# Antibody Fv designs against a PadR domain protein

The target was the transcription regulator PadR N-terminal domain-containing protein from Eubacteriales.

Target sequence: MESRFAQQLKKGVLDMVVLRLICERDTYGYELLQELEKKGESFFRLKEGTLYPVLYRLEDNGLIRASWKTGEGRVSPKKYYQITEDGKRVLEEYQEIWERFSACVDRLCGEEGK

Starting Fv, with heavy (HC) and light (LC) chains each numbered sequentially: VH: QVQLQESGPGLVKPSETLSLTCTVSGFLISFQKFHWVRQAPGKGLEWLGVIQVGLKNRYNTPFTSRLTISVDTSKNQFSLKLSSVTAADTAVYYCARHESGPLEHWGQGTLVTVSS VL: EIVLTQSPDFQSVTPKEKVTITCRASQSVTLLFHWYQQKPDQSPKLLIKHISTLESGIPSRFSGSGSGTDFTLTINSLEAEDAATYYCQQTTKSRATFGQGTKLEIK

Co-folded model of the target and the binder:
């Protein structure tokens, strides 16, 4: 069972991580779930009920945009996400905040002596 | 083990384009920031620019019109092109990796001389 | 643009001496401030990251401090191997800026 602390940390960074993955390439929700788990070494194993609210929030804030794309043949349309120019700018800001935050936490939690 | 290796011609004629490649081994270049830094003989370090896959490159202001940094993820390489070079562009050119704030890994550097 | 100005440009020092190198920024900078050592014919080497955190393998005689616009690298009890050029750097807003360097020589 995952600790509450780990769950809260994950919630705090999930927007940034999802935005980064979409920045690297256009993608859709199920592929995002697989990539989060794979690249996050199972730490970011999410359910659709956790991921899709993040996607809605990013879209509502104008950081990603969606389009429906049909596959060849009779494949159902998939909702693809693409990062916007505002999304790229915000992602750079989030990454810098994370660098500063993680450095501060390391200093406060005893990196200096240990 | 992460290694970065600069490669390219050591001699470039004035007005031509300086072109260098940094080959990264032991690590994939996705998600990381990579920089070019140069050092003219007897001078200090000069930051040229940074690339991170999917994001806009950032260049040092004096170089914005002449410098292009690009990436080839299939070869795990990134590259520098500096156009319209003069003798002032003679320097050792370093590539470096930006992991958690600082430039933690540096290549060995390669000297590029601009001369007729 | 943030400009970093180091002082002094050059210093001749005696082993066991305490050495202080300063770096002044033209604007306030964040924790994203670092120090590098470069020996002749070598690539720069990270010494101190985030103002005061020693990089793995760096001797404890090195320390960093400062905030805002004023930063200091201190070498307590200098050793001969510390003869090198030292650079400060900031990495805010996805850009990097180096100081002009401080060269230390052993007398």
């Amino acid at each position: 069972m995952e600790s509450r602390f780990a769950q809260q940390l994950k919630k705090g960074v999930l927007d940034m991580v999802v935005l980064r993955l979409i920045c690297e390439r256009d993608t859709y929700g199920y592929e995002l779930l697989q990539e989060l788990e794979k690249k996050g070494e199972s730490f970011f194993r999410l359910k659709e009920g956790t991921l899709y609210p993040v996607l809605y929030r990013l879209e509502d804030n104008g950081l990603i945009r969606a389009s429906w794309k049909t596959g060849e043949g009779r494949v159902s349309p998939k909702k693809y996400y693409q990062i916007t120019e505002d999304g790229k700018r915000v992602l750079e800001e989030y990454q810098e905040i994370w660098e500063r935050f993680s450095a501060c936490v390391d200093r406060l939690c005893g990196e200096e002596g240990k | 083990q992460v290694q970065l290796q600069e490669s390219g011609p050591g001699l470039v004629k004035p007005s031509e384009t300086l072109s260098l490649t940094c080959t990264v081994s032991g690590f994939l270049i996705s998600f990381q920031k990579f920089h070019w830094v140069r050092q003219a003989p007897g001078k200090g370090l000069e930051w040229l620019g940074v690339i991170q896959v999917g994001l806009k490159n950032r260049y040092n202001t004096p170089f914005t019109s002449r410098l292009t940094i690009s990436v080839d993820t299939s070869k795990n390489q990134f590259s520098l092109k500096l156009s319209s070079v003069t003798a002032a562009d003679t320097a050792v050119y370093y590539c470096a990796r930006h992991e958690s704030g600082p430039l933690e890994h540096w290549g060995q550097g390669t000297l590029v001389t601009v001369s007729s | 643009e943030i400009v970093l100005t180091q002082s002094p440009d050059f210093q001749s020092v005696t082993p066991k001496e305490k050495v202080t190198i300063t770096c002044r920024a033209s604007q306030s900078v964040t924790l994203l401030f670092h120090w590098y050592q470069q020996k002749p014919d070598q690539s720069p080497k990270l010494l101190i990251k985030h103002i005061s955190t020693l990089e793995s393998g760096i001797p404890s005689r090195f320390s960093g401090s400062g905030s805002g616009t004023d930063f200091t690298l201190t070498i307590n009890s200098l050793e001969a191997e510390d003869a090198a050029t030292y650079y400060c750097q900031q990495t805010t807003k996805s850009r990097a800026t180096f100081g002009q360097g401080t060269k230390l020589e052993i007398k």

All structures and shifts in binding described here were predicted by computation, not measured.

## CDR-H3 and CDR-L1

Design 1 introduced HC R58K/S100R and ranked higher than the starting Fv. In CDR-H2, Lys58 kept the salt bridge that arginine had made with target Glu92. In CDR-H3, Ser100 had only grazed target Glu99, whereas the longer, positively charged arginine lay against target Glu99 and Ser102, hydrogen-bonded to Ser102 and formed a salt bridge with Asp106. That added reach probably explained the gain, although the changes were not tested separately. Both were carried forward in the incumbent, the best design so far.

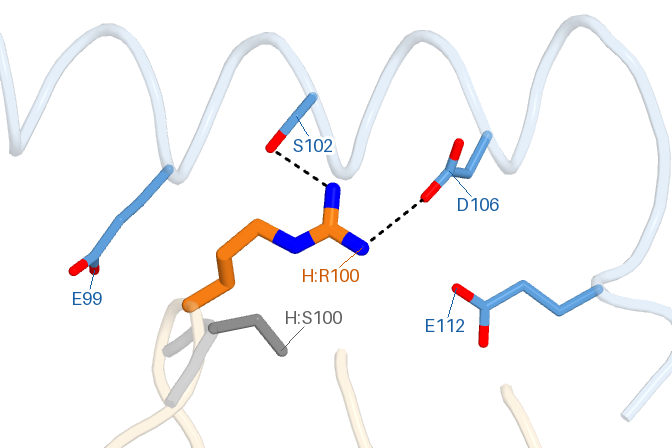
HC S100R is shown near target Glu99, Ser102 and Asp106, with the old side chain gray, the new one orange and target residues blue. These views use one predicted model apiece and draw its polar contacts as dashes; the text follows the consensus of the predictions, so the two can differ.

Design 2, LC L32R/T92N, was predicted to diminish binding. Leu32 in CDR-L1 had rested against target Glu99 and Arg100. Arginine engaged target Glu96 instead, through packing, a salt bridge and a hydrogen bond to its backbone, while LC position 92 stayed marginal to Glu96. The new polar contacts apparently did not repay the lost leucine packing, and the incumbent stood.

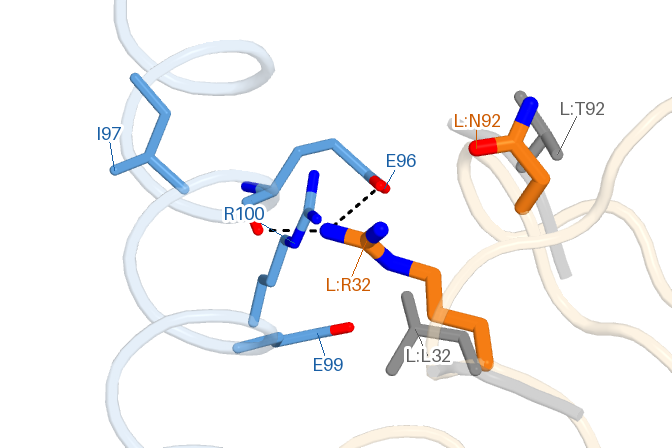
LC L32R/T92N is shown with target Glu96, Ile97, Glu99 and Arg100.

For design 3, HC E104D with LC L31I, the predicted effect was positive. HC position 104 had no stable contact with the target as either acid. LC Ile31 kept the leucine's contacts with target Ala103, Cys104 and Arg107 and added Arg100, suggesting that the β-branched side chain fitted this stretch of helix better. Elsewhere, HC Ser30 lost its hydrogen bond to target Glu24. Both changes joined the incumbent.

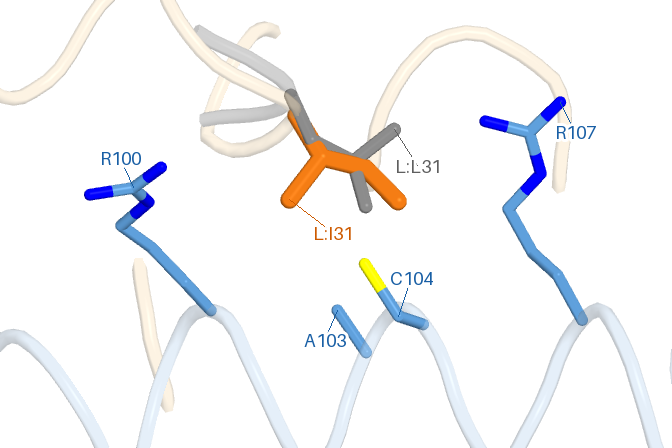
LC L31I appears beside target Arg100, Ala103, Cys104 and Arg107.

## CDR-H1, CDR-H2 and the light-chain loops

Design 4 combined HC F31G with LC K93N and was computed to be favorable. HC Phe31 had lain against target Arg20, Leu21, Glu24 and Lys39. Glycine gave up that packing and made a backbone hydrogen bond to Glu24, while the backbone of HC Gly101 gained one to target Glu99. LC Asn93 preserved the lysine's main-chain bond to target Glu96. Removing the ring may have let the heavy-chain loops settle closer to the target. This design became the incumbent.

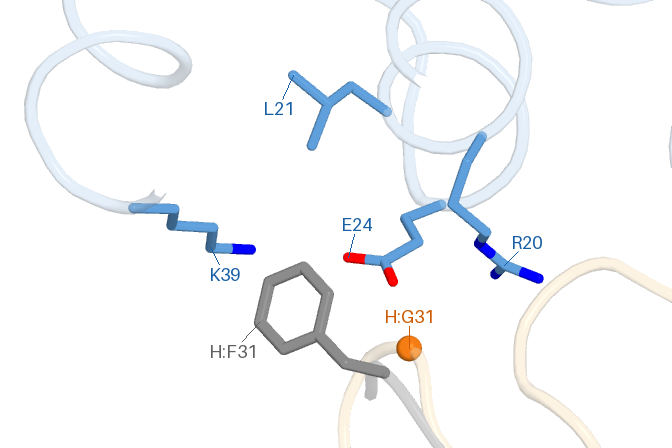
HC F31G is drawn with target Arg20, Leu21, Glu24 and Lys39.

HC S30Y with LC I31Q, design 5, ranked lower and was dropped. HC Tyr30 pressed against target Glu24 and Lys39, which serine had only brushed, and HC Lys58 recovered a salt bridge to target Glu92 that had lapsed in the incumbent. LC Gln31, however, retained only faint contact with target Arg100 and Cys104. A polar amide was probably a poor substitute for isoleucine over the nonpolar patch at target Ala103 and Cys104.

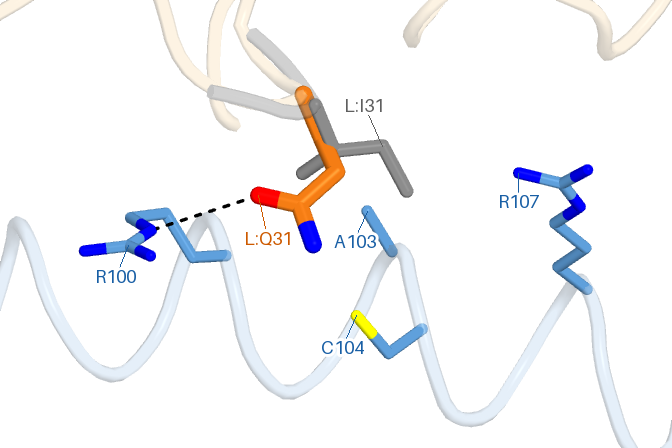
LC I31Q is shown against target Arg100, Ala103, Cys104 and Arg107.

Design 6 paired HC V53D with LC L32F and was predicted to be damaging. HC position 53 bonded to target Arg20 through its backbone with either side chain. LC Phe32 kept the leucine's partners and added target Glu96, and HC Arg100 gained packing with target Glu99. However, HC Leu55 came away from target Leu91, and Glu99 lost its packing with HC His98 and its bond to HC Gly101. The larger ring may have displaced neighboring loops, though a cost from the aspartate could not be excluded. Neither change was kept.

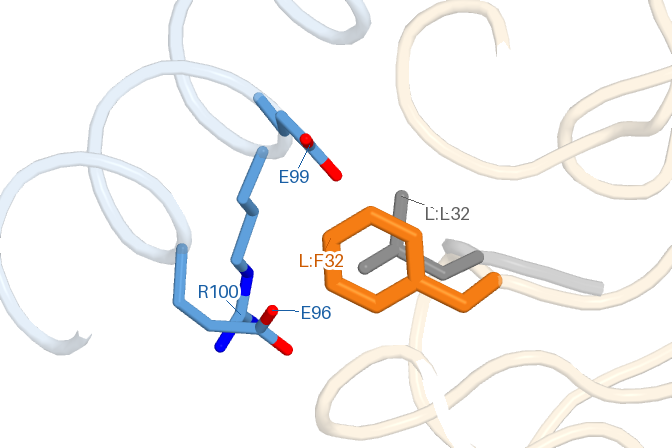
LC L32F appears with target Glu96, Glu99 and Arg100.

The predicted effect of design 7, HC G31Y with LC T92L, was negative. HC Tyr31 lost the backbone bond to target Glu24 and only skimmed Glu24 and Lys39, while LC Leu92 remained as peripheral to target Glu96 as threonine had been. The HC Gly101 bond also went, as did the contacts of HC Leu55 with target Leu91 and LC Leu32 with target Glu99. The added bulk seemed to disturb the fit without offering anything in return, and the incumbent remained.

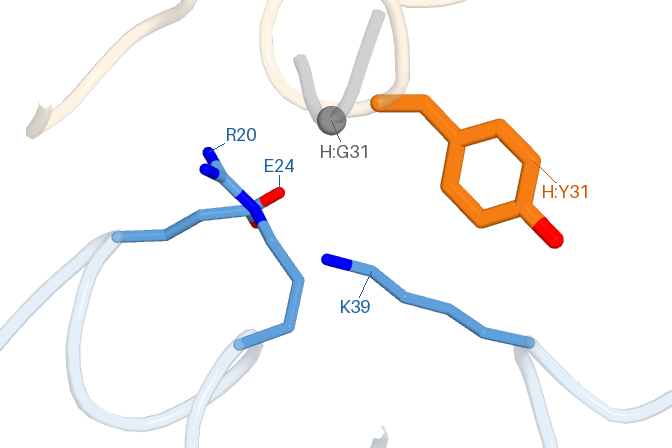
HC G31Y is shown near target Arg20, Glu24 and Lys39.

Design 8, HC G31F/K58Y, was computed to be unfavorable and was set aside. HC Tyr58 packed and hydrogen-bonded with target Glu92, and new bonds involving backbone atoms linked HC Ser30 to target Arg20 and HC Arg100 to target Ser102. Yet the restored phenylalanine reached only target Lys39, and the backbone bonds from HC positions 31 and 101 disappeared. Together with designs 4 and 7, this suggested that an aromatic ring was ill suited to HC position 31.

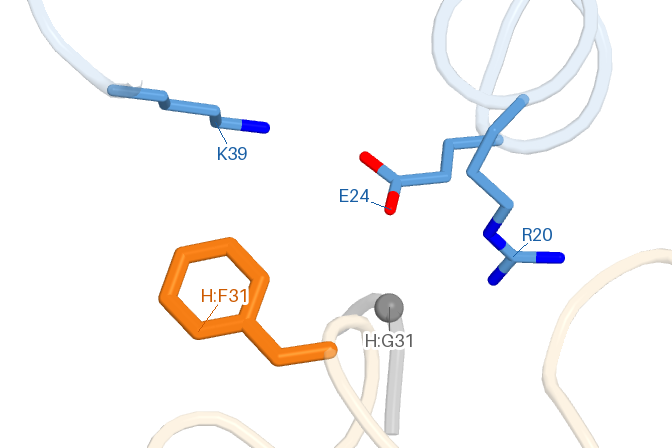
HC G31F is drawn beside target Arg20, Glu24 and Lys39.

## The heavy-chain loops and CDR-L2

In design 9, HC G101N with LC S56N ranked below the incumbent. Neither asparagine held a steady contact, so the HC Gly101 bond to target Glu99 was lost, along with the slight touch of LC Ser56 on target Gly113 and Lys114. HC Leu55, His98 and Arg100 also lost packing. Glycine permits backbone shapes that other residues adopt less readily, and replacing it may have reshaped CDR-H3. Both changes were discarded.

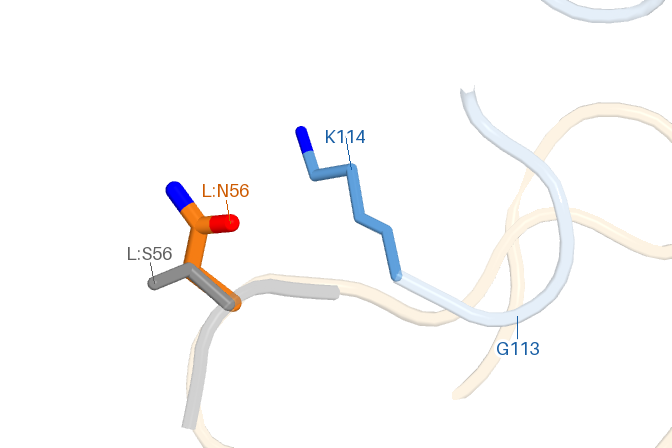
LC S56N is shown with target Gly113 and Lys114.

Design 10, HC G54S/R100T, was predicted to diminish binding sharply. Threonine, short and uncharged, merely grazed target Glu99 and gave up the arginine's interactions with target Ser102 and Asp106. HC Ser54, like glycine, made little contact near target Cys23 and Lys88. The Fv shifted on the target, losing the HC Gly31 bond to Glu24 and a salt bridge from HC Lys33 to Glu99. Losing the arginine was a likely cause, but the serine may also have strained CDR-H2. The incumbent was retained.

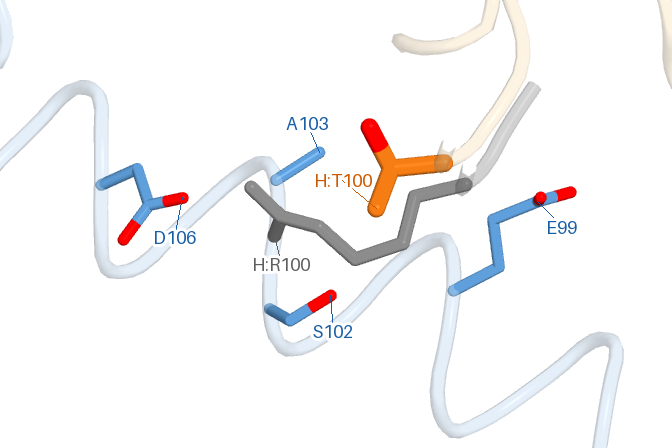
HC R100T appears near target Glu99, Ser102, Ala103 and Asp106.

HC G31N with LC I51E, design 11, was predicted to be tolerated, ranking about level with the incumbent without replacing it. LC Glu51 formed a salt bridge with target Arg107, which isoleucine had scarcely reached, while HC Asn31 lost the bond to target Glu24. HC Ser30 and LC Thr30 gained backbone bonds, but CDR-H3 loosened around target Glu99 and LC Ile31 left target Ala103. Gains and losses appeared to cancel.

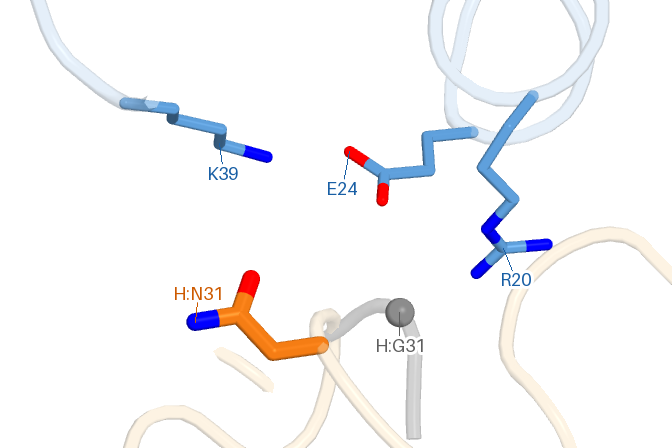
HC G31N is shown beside target Arg20, Glu24 and Lys39.

Design 12 carried HC G54P with LC S56I and ranked far lower. Proline pressed against target Cys23 and Glu24, but nearby HC Gln52 lost its packing with target Arg20 and its hydrogen bond to Gln95, and HC Gly31 no longer bonded to Glu24. LC Ile56 had no lasting contact. Proline restricts the backbone, so distortion of CDR-H2 was the more plausible explanation. Neither change was adopted.

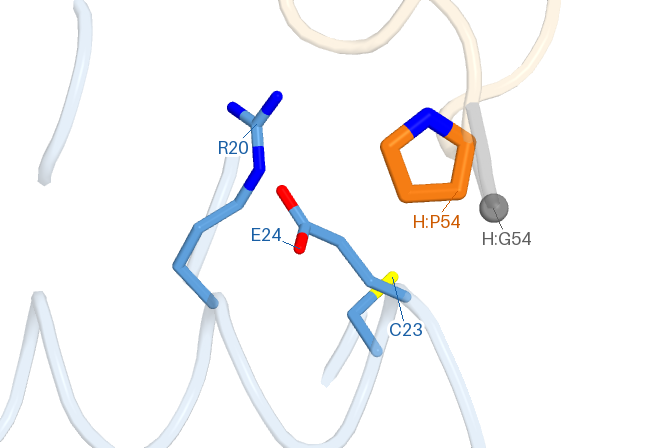
HC G54P is drawn with target Arg20, Cys23 and Glu24.

For design 13, HC V53S/R100K, the predicted effect was negative, and the incumbent stayed. HC Ser53 kept the backbone bond to target Arg20 and added a hydrogen bond to Glu24, although HC Gly31, Lys33 and Gln52 all lost contacts. HC Lys100 only brushed target Glu99 and engaged neither Ser102 nor Asp106. Positive charge alone therefore seemed insufficient, perhaps because lysine lacks the broad, multiply hydrogen-bonding guanidinium group of arginine.

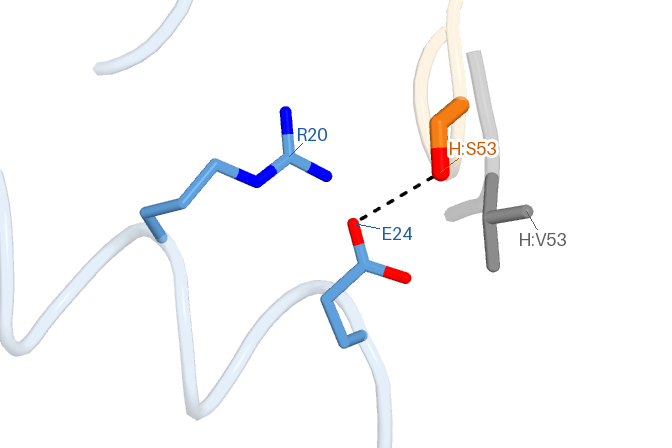
HC V53S appears beside target Arg20 and Glu24.

Design 14, LC I51E/S56D, was computed to be roughly neutral and was not carried forward. LC Glu51 again paired with target Arg107, and LC Asp56 made no stable contact. As in design 11, LC Thr30 and Leu32 gained contacts, while LC Ile31 left target Ala103 and CDR-H3 loosened at target Glu99. The recurring pattern suggested that this salt bridge came at the expense of other interactions.

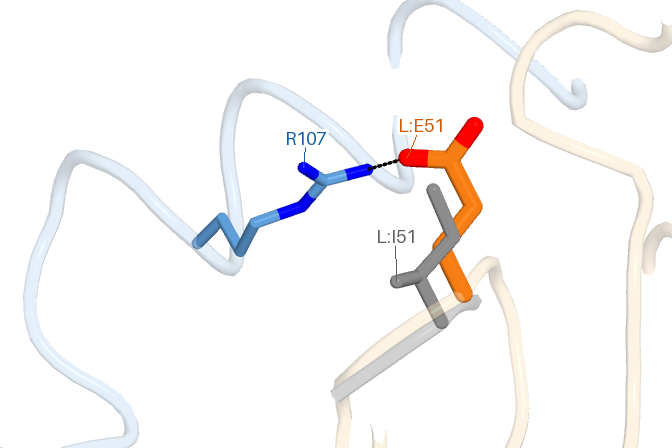
LC I51E is shown with target Arg107.

## Around target Glu99 and Ala103

Design 15, HC H98E with LC H50M, was predicted to be severely damaging. HC His98 had packed against target Glu99 and hydrogen-bonded to it, whereas glutamate placed a negative charge beside that carboxylate. HC Arg100 also lost its hold on target Ser102. LC Met50 covered target Ala103 as histidine had, which left charge repulsion as the likelier cause. The changes were rejected.

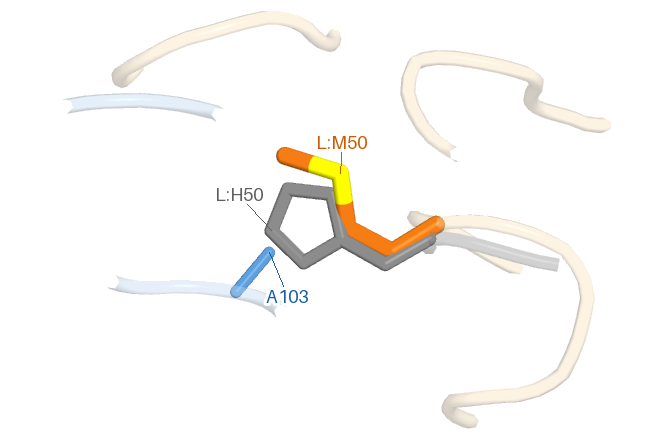
LC H50M is drawn next to target Ala103.

With HC G54K and LC L32Y, design 16 was computed to be strongly unfavorable and did not displace the incumbent. HC Lys54 leaned on target Cys23, while its neighbor Leu55 lost contact with target Glu92. LC Tyr32 packed against target Glu96 and Arg100 and bonded to their backbones, but it left Glu99, which also lost its HC His98 packing and HC Gly101 bond. Either larger side chain could have crowded the interface, in keeping with earlier designs at both positions.

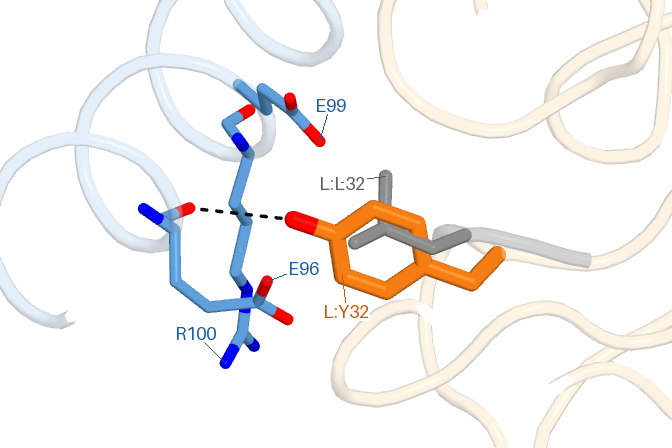
LC L32Y appears with target Glu96, Glu99 and Arg100.

## The whole interface

The best overall was design 4, which carried HC F31G/R58K/S100R/E104D and LC L31I/K93N. It ranked far higher than the starting Fv, and its interface was predicted with confidence.

Final sequence: VH: QVQLQESGPGLVKPSETLSLTCTVSGFLISGQKFHWVRQAPGKGLEWLGVIQVGLKNKYNTPFTSRLTISVDTSKNQFSLKLSSVTAADTAVYYCARHERGPLDHWGQGTLVTVSS VL: EIVLTQSPDFQSVTPKEKVTITCRASQSVTILFHWYQQKPDQSPKLLIKHISTLESGIPSRFSGSGSGTDFTLTINSLEAEDAATYYCQQTTNSRATFGQGTKLEIK

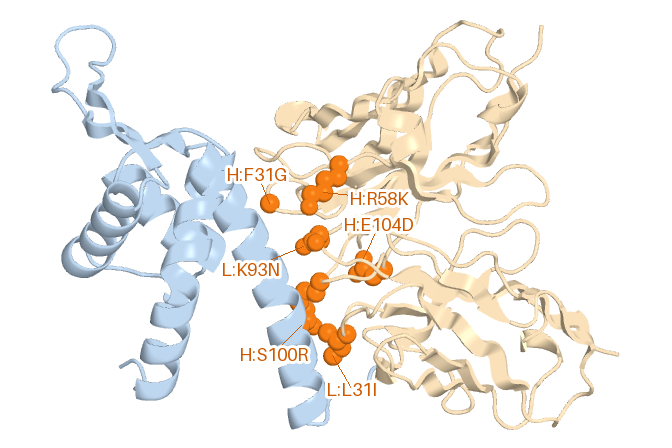
The whole final complex is shown with the target pale blue, the binder pale orange and the side chains that differ from the start as orange spheres.

Because changes came in pairs, preferences at single positions remained inferences. Along the target helix from Glu92 to Arg107, the predictions favored arginine at HC position 100 to reach Ser102 and Asp106, and hydrogen-bonding or positive partners for Glu99, supplied by HC Lys33, His98 and the Gly101 backbone. On the light chain they favored aliphatic side chains, with Ile31 over target Ala103 and Cys104 and Leu32 against target Glu99 and Arg100. LC His50 added packing, and LC Asn93 a backbone bond.

Near target Arg20 to Glu24, the predictions favored glycine at HC positions 31 and 54. HC Gln52 and the Val53 backbone held target Arg20, while the nonpolar HC Leu55 lay among target Cys23, Lys88, Leu91 and Glu92.

The predictions argued against an acid at HC position 98, aromatics at HC position 31, replacement of HC Gly54, Arg100 or Gly101, a polar amide at LC position 31, and aromatics or arginine at LC position 32. Extra contacts brought no predicted gain in binding when they unsettled this arrangement.